Student: The target is a flavin reductase from Micromonospora, and the binder is an antibody Fv.

The target's sequence is: MSRASRPHLPMRPLWRCRRCGAEWPCQPARLALLVEYRADRTALLIYLSTLMAEAGEQLSQLNGHAAPERLTERFLSWARAR

The starting design is: VH: QVQLQESGPGLVKPSETLSLTCTVSGFSISDYDIHWVRQAPGKGLEWLGVIDYEGDAYYNTPFTSRLTISVDTSKNQFSLKLSSVTAADTAVYYCARSLLLSLSHWGQGTLVTVSS VL: EIVLTQSPDFQSVTPKEKVTITCRASQSVSVELHWYQQKPDQSPKLLIKHASTLQSGIPSRFSGSGSGTDFTLTINSLEAEDAATYYCQQSYDNPWTFGQGTKLEIK

The predicted pose of the binder on its target:
């Protein structure tokens, strides 16, 4: 079982990973994004901020309009680290 | 440096099987998806399908009965086979790499003509 | 399947002009819309990923904007080398689809 799983992409509107079922971005997705954007951290943060806004809206609607917790930590904090 | 190169016969007879190879280098094939895209002369781009890094293939709907995409990891090669070809399958065939969502690196393309 | 419709199909343009190409999706694709340039007898080249992110090595005169169903590729000051066909592509859902293309020619 040495081969990697399917691509770790978000399943909307729940924002769970289609492959591993964890909250997206899961750890493998985070690593892929860091590789893809290794030369442009600002572009990565812009992209993730857009996804965070979409996820926040969709998750809020699923949870009776309660604000989802820790979205900035989930979507952005790991991408700011150097 | 990342490279993809398509190869195969340039001429295929109607009703036969078109068979192409995409040879890759400069990256680990276990980390990326490989897509096949074709372009009929003077026409736009048509997505054919993808093989993910796990080796599972997904095809565009019109091709599900005729198209097989596969990988040979020991050779860094991907294969496309399209059965029962007609003149409508005449096109330049490309392989392209994606990590997540965009086709960042493309091969040069190879023209396949279907003619008697 | 998500249909992408580009406008215009063809445009003859003068160097230094601002050029705008649009792509409309038949349903929301969020920001998962990408732009490619294809010069005659060449393979496509990625210009813009995720609606607005410029790919490494692409000149800054290219920019992208939009989300949901309406997207725009802009060339701020057209150069002669920009004569090509431009395609949008969505990766929001399978199957991945391309727009029909927009051909730019230099007057």
């Amino acid at each position: 079982m040495s081969r990697a799983s399917r691509p770790h992409l978000p399943m909307r509107p729940l924002w769970r990973c289609r492959r591993c079922g964890a909250e997206w971005p899961c750890q493998p997705a985070r690593l892929a994004l860091l590789v893809e954007y290794r030369a442009d951290r600002t572009a990565l943060l812009i992209y993730l901020s857009t996804l965070m806004a979409e996820a926040g809206e969709q998750l809020s609607q699923l949870n009776g309009h309660a604000a989802p917790e820790r979205l900035t930590e989930r979507f952005l904090s790991w991408a700011r680290a150097r | 440096q990342v490279q993809l190169q398509e190869s195969g016969p340039g001429l295929v007879k109607p009703s036969e099987t078109l068979s192409l190879t995409c040879t890759v280098s400069g990256f680990s094939i276990s980390d990326y998806d490989i897509h096949w895209v074709r372009q009929a002369p003077g026409k736009g781009l048509e997505w054919l399908g993808v093989i993910d890094y796990e080796g599972d293939a997904y095809y565009n709907t019109p091709f599900t009965s005729r198209l097989t995409i596969s990988v040979d990891t020991s050779k860094n090669q991907f294969s496309l086979k399209l059965s029962s070809v007609t003149a409508a399958d005449t096109a330049v065939y490309y392989c392209a790499r994606s990590l997540l969502l965009s086709l960042s690196h493309w091969g040069q393309g190879t023209l396949v003509t279907v003619s008697s | 399947e998500i249909v992408l419709t580009q406008s215009p199909d063809f445009q003859s343009v003068t160097p230094k002009e601002k050029v705008t190409i649009t792509c409309r999706a038949s349903q929301s694709v969020s920001v998962e819309l990408h732009w490619y340039q294809q010069k005659p007898d060449q393979s496509p080249k990625l210009l813009i990923k995720h609606a607005s992110t410029l790919q490494s090595g692409i000149p800054s005169r290219f920019s992208g904007s939009g989300s949901g169903t309406d997207f725009t590729l802009t060339i701020n000051s057209l150069e002669a080398e920009d004569a090509a066909t431009y395609y949008c592509q969505q990766s929001y859902d399978n199957p991945w689809t391309f727009g029909q293309g927009t051909k730019l020619e230099i007057k």

Where does the antibody sit?

Tutor: It covers a helical surface that includes target Ala32, Leu33, Glu36, Tyr37, Tyr47 and Glu54, along with loop residues such as Leu9 and Arg12. Numbering runs sequentially along each chain, with no antibody scheme. All structures and effects here come from computation, not experiment. Each step is compared with the template, meaning the best design so far.

Student: What happens with VH L99M?

Tutor: Leu99, in CDR-H3, rests against target Ala32, Val35 and Glu36. With methionine, predicted binding is about the same, so the template stays. The new side chain keeps Ala32 and Val35 but leaves Glu36, which suggests that either hydrophobic residue covers this patch adequately.

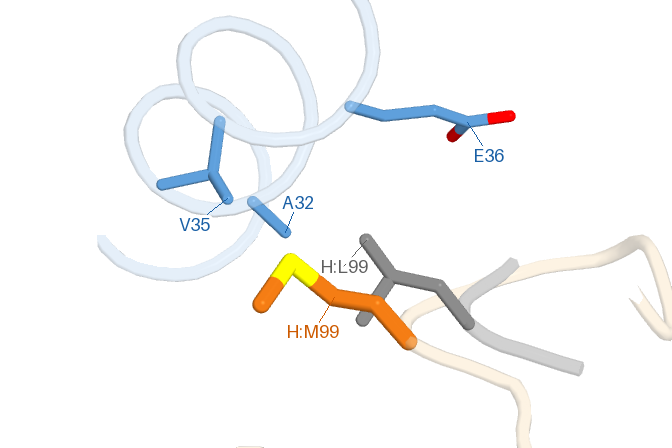
VH L99M is shown with the old side chain in gray, the new one in orange, and target Ala32, Val35 and Glu36 in blue. Here and below, any dashes link polar atoms that lie close in one sampled model; the text follows the consensus of the predictions, so the two can differ.

Student: And VL S30H?

Tutor: Ser30, in CDR-L1, hydrogen-bonds to target Glu54. The mutant is predicted to bind worse. Its pose is too uncertain to assign contacts, but a ring may not fit where the small hydroxyl meets the carboxylate.

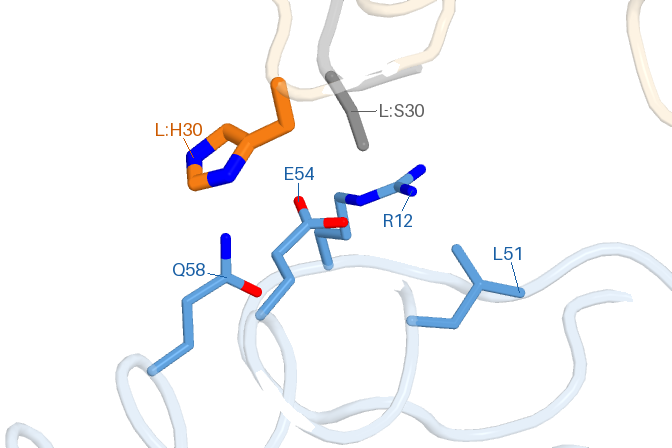
VL S30H is shown with target Arg12, Leu51, Glu54 and Gln58.

Student: What does VL E32D do?

Tutor: Glu32, also in CDR-L1, lies against target Tyr47 and hydrogen-bonds to it. The aspartate version is predicted to bind worse. It only grazes target Arg12 and Tyr47, and a new contact between VH Tyr53 and target Arg19 does not compensate. The charge is unchanged, so the likely problem is reach: aspartate is one methylene shorter.

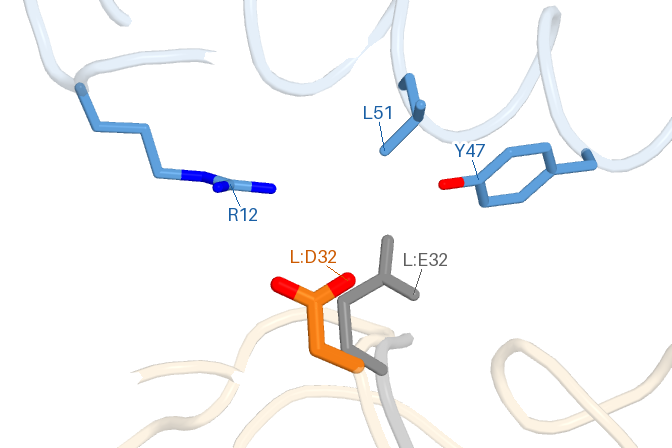
VL E32D appears beside target Arg12, Tyr47 and Leu51.

Student: How about VL H50M?

Tutor: His50, in CDR-L2, touches target Tyr37 and Tyr47, with a hydrogen bond to Tyr37. This variant is predicted to bind far worse, and no reliable pose emerges. Methionine offers neither a flat ring nor histidine's hydrogen-bonding nitrogens, a combination that probably suits the two tyrosines.

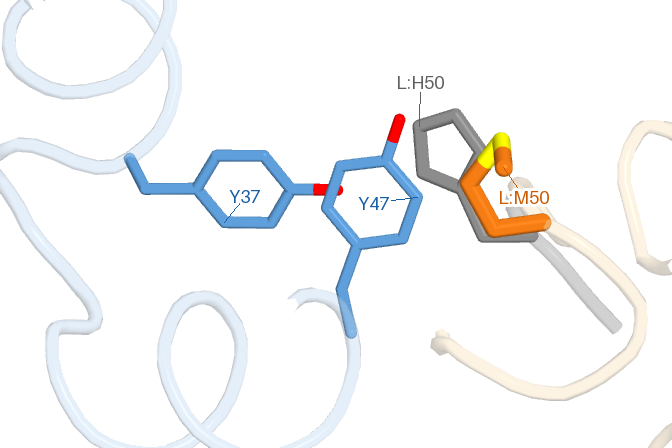
VL H50M is drawn with target Tyr37 and Tyr47.

Student: What comes of VH E54Y?

Tutor: Glu54 of CDR-H2 only brushes target Arg19. Predicted binding is essentially unchanged, and glutamate stays. The tyrosine hydrogen-bonds to target His8 and leans on Arg19, but those added contacts bring no clear benefit.

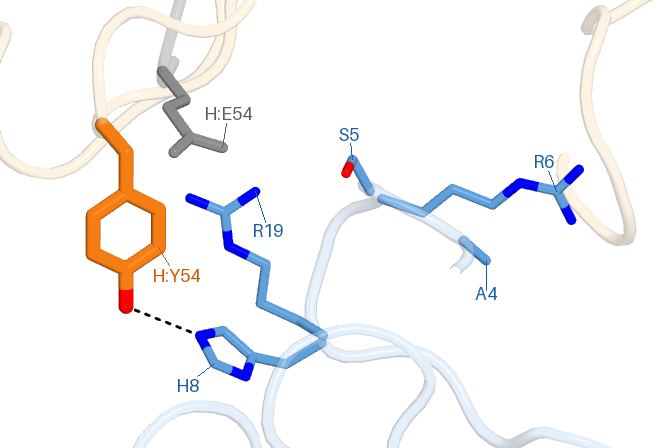
VH E54Y is shown near target Ser5, Arg6, His8 and Arg19.

Student: And VH S30N?

Tutor: This serine, in CDR-H1, has no lasting contact with the target. The mutant is predicted to bind about as well as the template and is not kept. Asparagine finds no steady partner either, so the exchange probably lies outside the working interface.

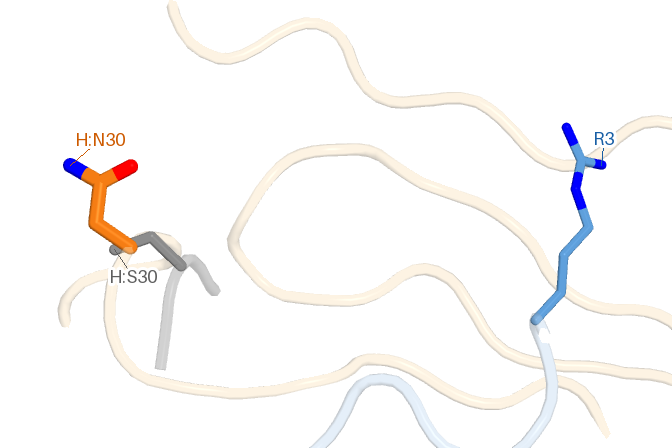
VH S30N is shown with target Arg3.

Student: What about VL V31R?

Tutor: Val31, in CDR-L1, sits against target Tyr47 and Thr50. With arginine, the design is predicted to bind worse. It cannot be placed with confidence, but a long, charged side chain plausibly fits poorly where a compact, nonpolar one meets the helix.

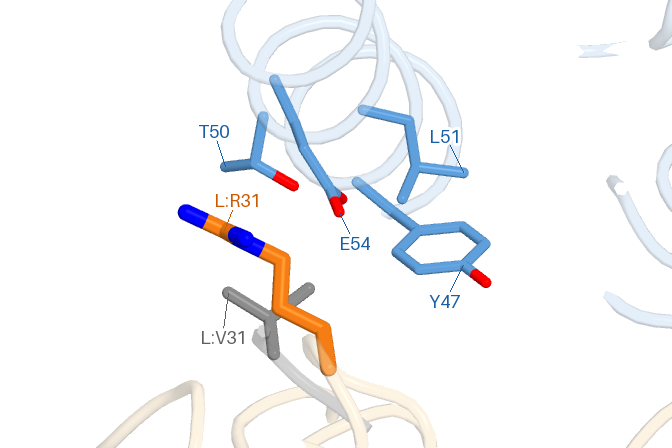
VL V31R appears with target Tyr47, Thr50, Leu51 and Glu54.

Student: How does VL E32W fare?

Tutor: It replaces the glutamate that touches and hydrogen-bonds to target Tyr47. The result is predicted to bind far worse, with no dependable pose. Tryptophan removes the carboxylate and adds considerable bulk. Taken with aspartate, this suggests the position needs both glutamate's length and its polar tip.

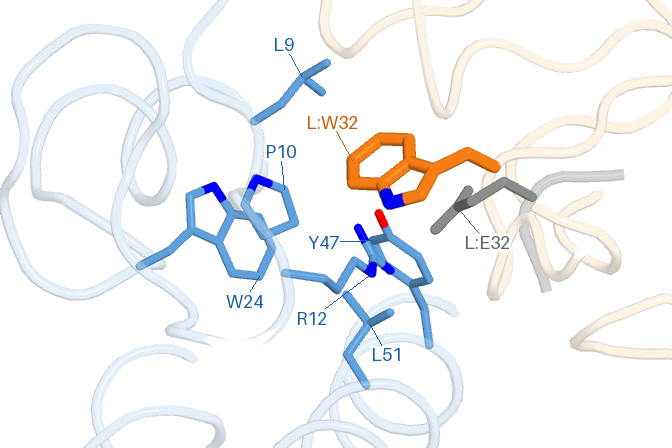
VL E32W is drawn among target Leu9, Arg12, Trp24 and Tyr47.

Student: What does VL V31F give?

Tutor: The starting point is again valine against target Tyr47 and Thr50. The phenylalanine variant is predicted to bind far worse, and its placement is uncertain. Since both a charged and a nonpolar larger residue lose ground, size is the likelier obstacle.

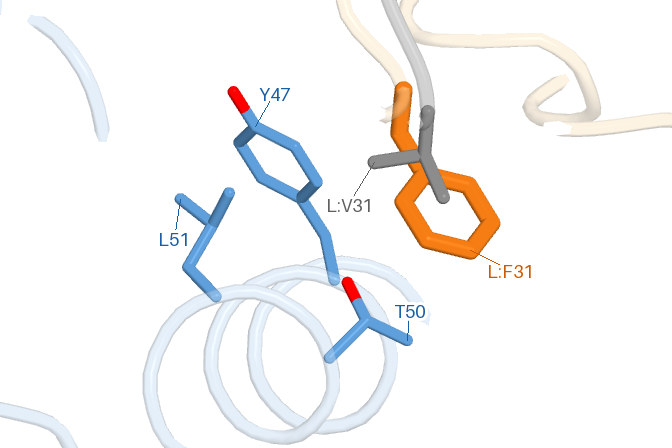
VL V31F is shown with target Tyr47, Thr50 and Leu51.

Student: And VL H50F?

Tutor: His50 contacts both target Tyr37 and Tyr47 and hydrogen-bonds to the former. This mutant is predicted to bind far worse. There is no trustworthy pose to inspect, but an aromatic ring alone seems insufficient. Like methionine, phenylalanine lacks the polar atoms for that hydrogen bond.

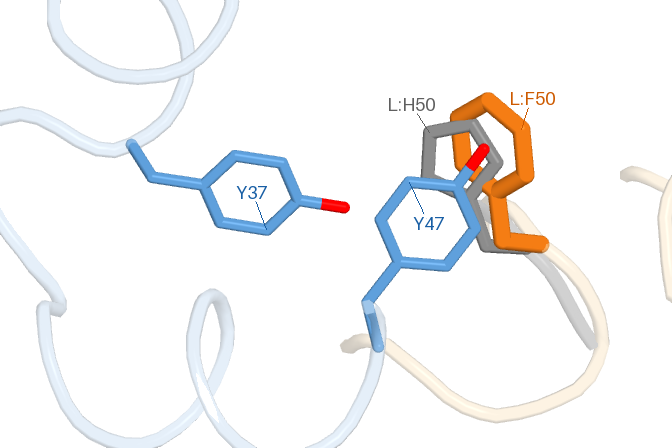
VL H50F is laid onto the template's pose beside target Tyr37 and Tyr47.

Student: What happens with VL Y92E?

Tutor: Tyr92, in CDR-L3, lies along target Arg12. With glutamate there, the antibody is predicted to bind worse. The pose is unresolved, so no salt bridge can be assumed. Arginine often rests against aromatic faces, and that broad surface may matter more here than an opposite charge.

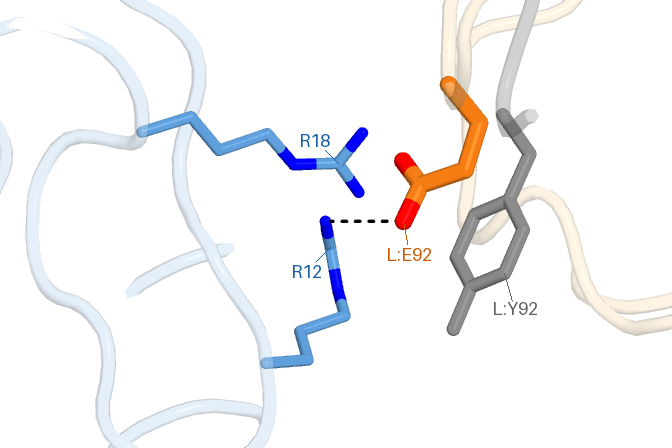
VL Y92E appears with target Arg12 and Arg18.

Student: What about VH L101W?

Tutor: Leu101, in CDR-H3, touches target Leu9. The mutant is predicted to bind better and becomes the template. Trp101 keeps Leu9 and also reaches target Leu33. Its ring may suit these nonpolar neighbours better than leucine's branched tip, though that does not show that bulk itself is responsible.

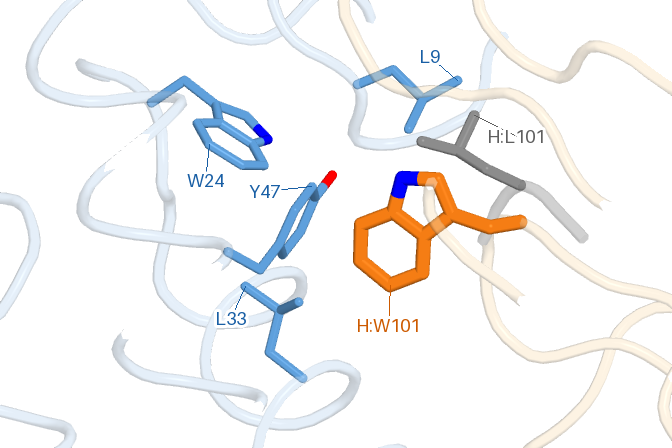
VH L101W is shown among target Leu9, Trp24, Leu33 and Tyr47.

Student: How does VH Y58D turn out?

Tutor: Tyr58, in CDR-H2, makes only glancing contact with target Ser5. This design is predicted to bind better, so Asp58 joins Trp101 in the template. The aspartate settles against Ser5. Nearby, VH Val50 gains contact with target Ala4, VH Asp56 meets target Arg3, and VH Glu54 forms a salt bridge with that arginine. Removing the large ring may let the target's N-terminal segment approach.

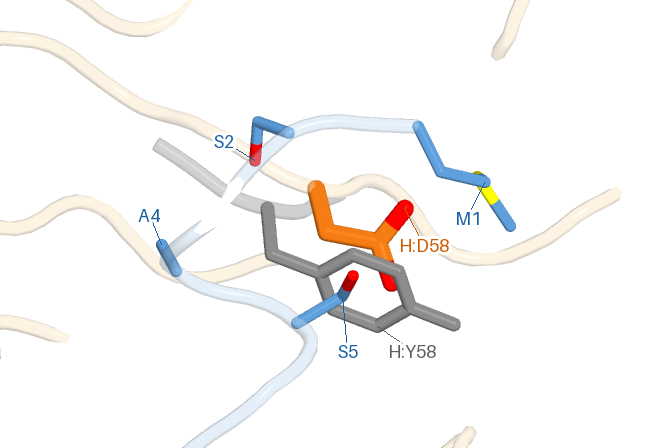
VH Y58D is drawn with target Met1, Ser2, Ala4 and Ser5.

Student: And VH D58G, at the same position?

Tutor: Asp58 rests on target Ser5. Glycine leaves predicted binding about level, and the template keeps aspartate. Gly58 has no steady contact, and the salt bridge from VH Glu54 to target Arg3 disappears. Neither interaction seems essential, so the previous gain probably owes more to losing tyrosine than to adding an acid.

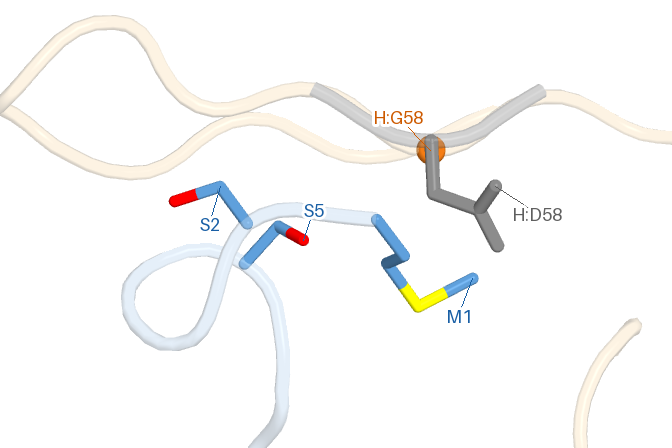
VH D58G is shown with target Met1, Ser2 and Ser5.

Student: What does VL V31F do on this template?

Tutor: Val31 still meets target Tyr47 and Thr50. Once more, the mutant is predicted to bind far worse. Phe31 retains Thr50 but loses Tyr47, and VH Asp56 loses a contact with target Ser2. The ring probably cannot fit valine's space and shifts the partners.

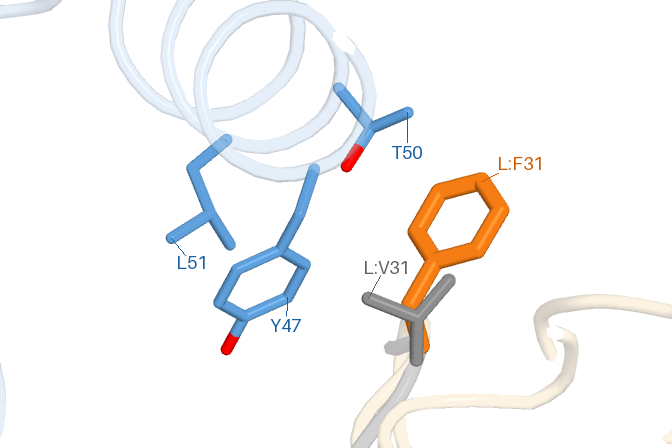
VL V31F appears beside target Tyr47, Thr50 and Leu51.

Student: How about VL S52I?

Tutor: Ser52, in CDR-L2, has no consistent target contact. The isoleucine variant is predicted to bind better and is carried forward as the template. Ile52 just skims target Ile46, while target Ser2 loses its contact with VH Asp56 and a backbone hydrogen bond with VH Ala57. A little hydrophobic contact may help, but these changes do not really explain the gain.

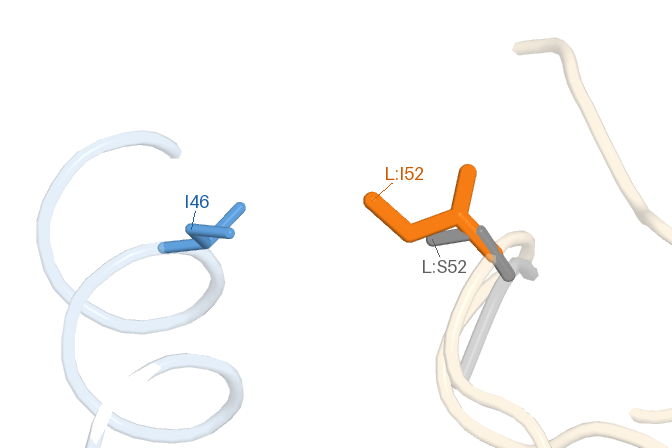
VL S52I is shown with target Ile46.

Student: What comes of VH W101S?

Tutor: In the current template, Trp101 touches target Leu9, Ala32, Leu33 and Glu36. The serine version is predicted to bind about equally well, and tryptophan stays. Ser101 hardly reaches Leu9, VH Leu100 picks up target Leu33, and VH Asp58 leaves target Ser5. The neighbouring leucine may compensate, but the contacts do not settle why both a large and a small residue serve where leucine does less well.

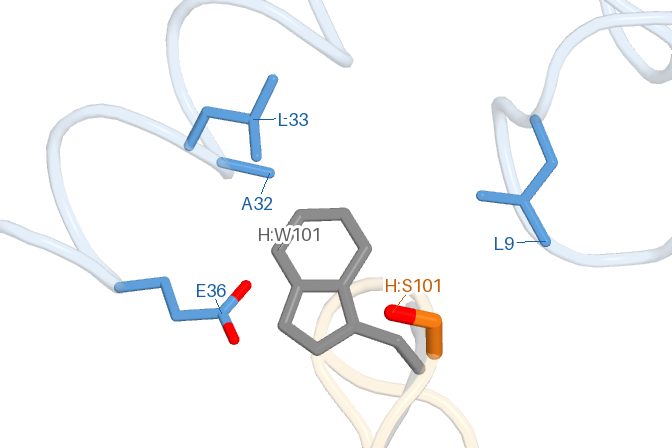
VH W101S is drawn with target Leu9, Ala32, Leu33 and Glu36.

Student: And VH D52Y?

Tutor: Asp52, in CDR-H2, lightly touches target Ala4 and Arg19. This step gives a design predicted to bind worse. Tyr52 lies against target Arg6 and Pro7, but VH Asp56 loses its packing on target Arg3, and VL Tyr92 loses a backbone hydrogen bond with target Arg18. The ring may win its own contacts by displacing the target's loops.

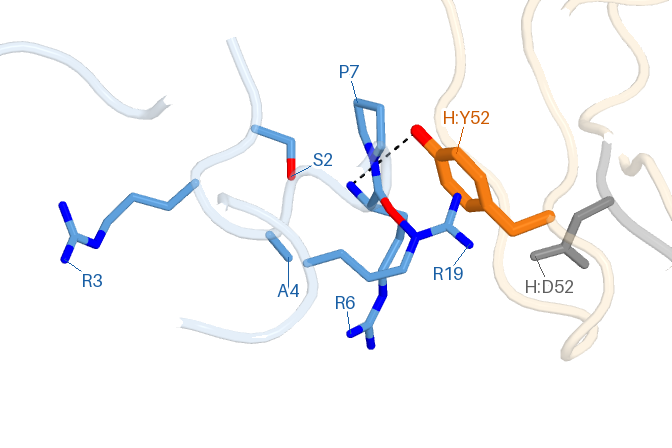
VH D52Y appears among target Arg3, Ala4, Arg6, Pro7 and Arg19.

Student: Which design is best overall?

Tutor: The one with VH L101W/Y58D and VL S52I. It is predicted to bind far better than the start, and its interface is modelled with confidence.

Its sequence is: VH: QVQLQESGPGLVKPSETLSLTCTVSGFSISDYDIHWVRQAPGKGLEWLGVIDYEGDADYNTPFTSRLTISVDTSKNQFSLKLSSVTAADTAVYYCARSLLWSLSHWGQGTLVTVSS VL: EIVLTQSPDFQSVTPKEKVTITCRASQSVSVELHWYQQKPDQSPKLLIKHAITLQSGIPSRFSGSGSGTDFTLTINSLEAEDAATYYCQQSYDNPWTFGQGTKLEIK

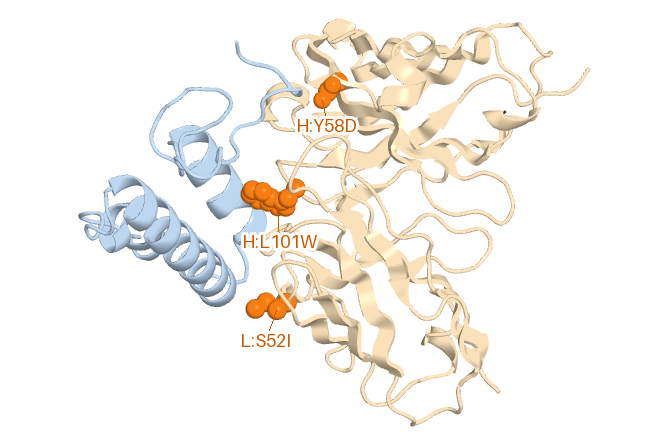
The whole complex is shown with the target in pale blue, the binder in pale orange, and side chains that differ from the start as orange spheres.

Student: So what does this target want from a binder?

Tutor: The predictions favor a closely fitted VL surface around target Tyr37 and Tyr47: compact Val31, Glu32 with the reach to hydrogen-bond, and the polar ring of His50. Around these, small VL Ser30 bonds to target Arg12 and Glu54, and aromatic VL Tyr92 lies on Arg12. Salt bridges join VL Lys49 to target Glu36, VL Asp93 to target Arg18, and VH Asp56 to target Arg3, though no step tests those directly.

VH appears more tolerant. Its Leu99, Leu100 and Trp101 cover the nonpolar patch around target Leu9, Ala32 and Leu33, with methionine acceptable at 99 and serine at 101. The predictions also favor a small residue, aspartate or glycine, over tyrosine at VH 58, and isoleucine over serine at VL 52.

They argue against enlarging VL 30, VL 31 or VH 52, shortening or enlarging VL Glu32, making VL 50 nonpolar, and trading VL Tyr92 for glutamate. Extra contacts alone are a poor guide to predicted binding, so judge each mutation by what it does to the rest of the interface too.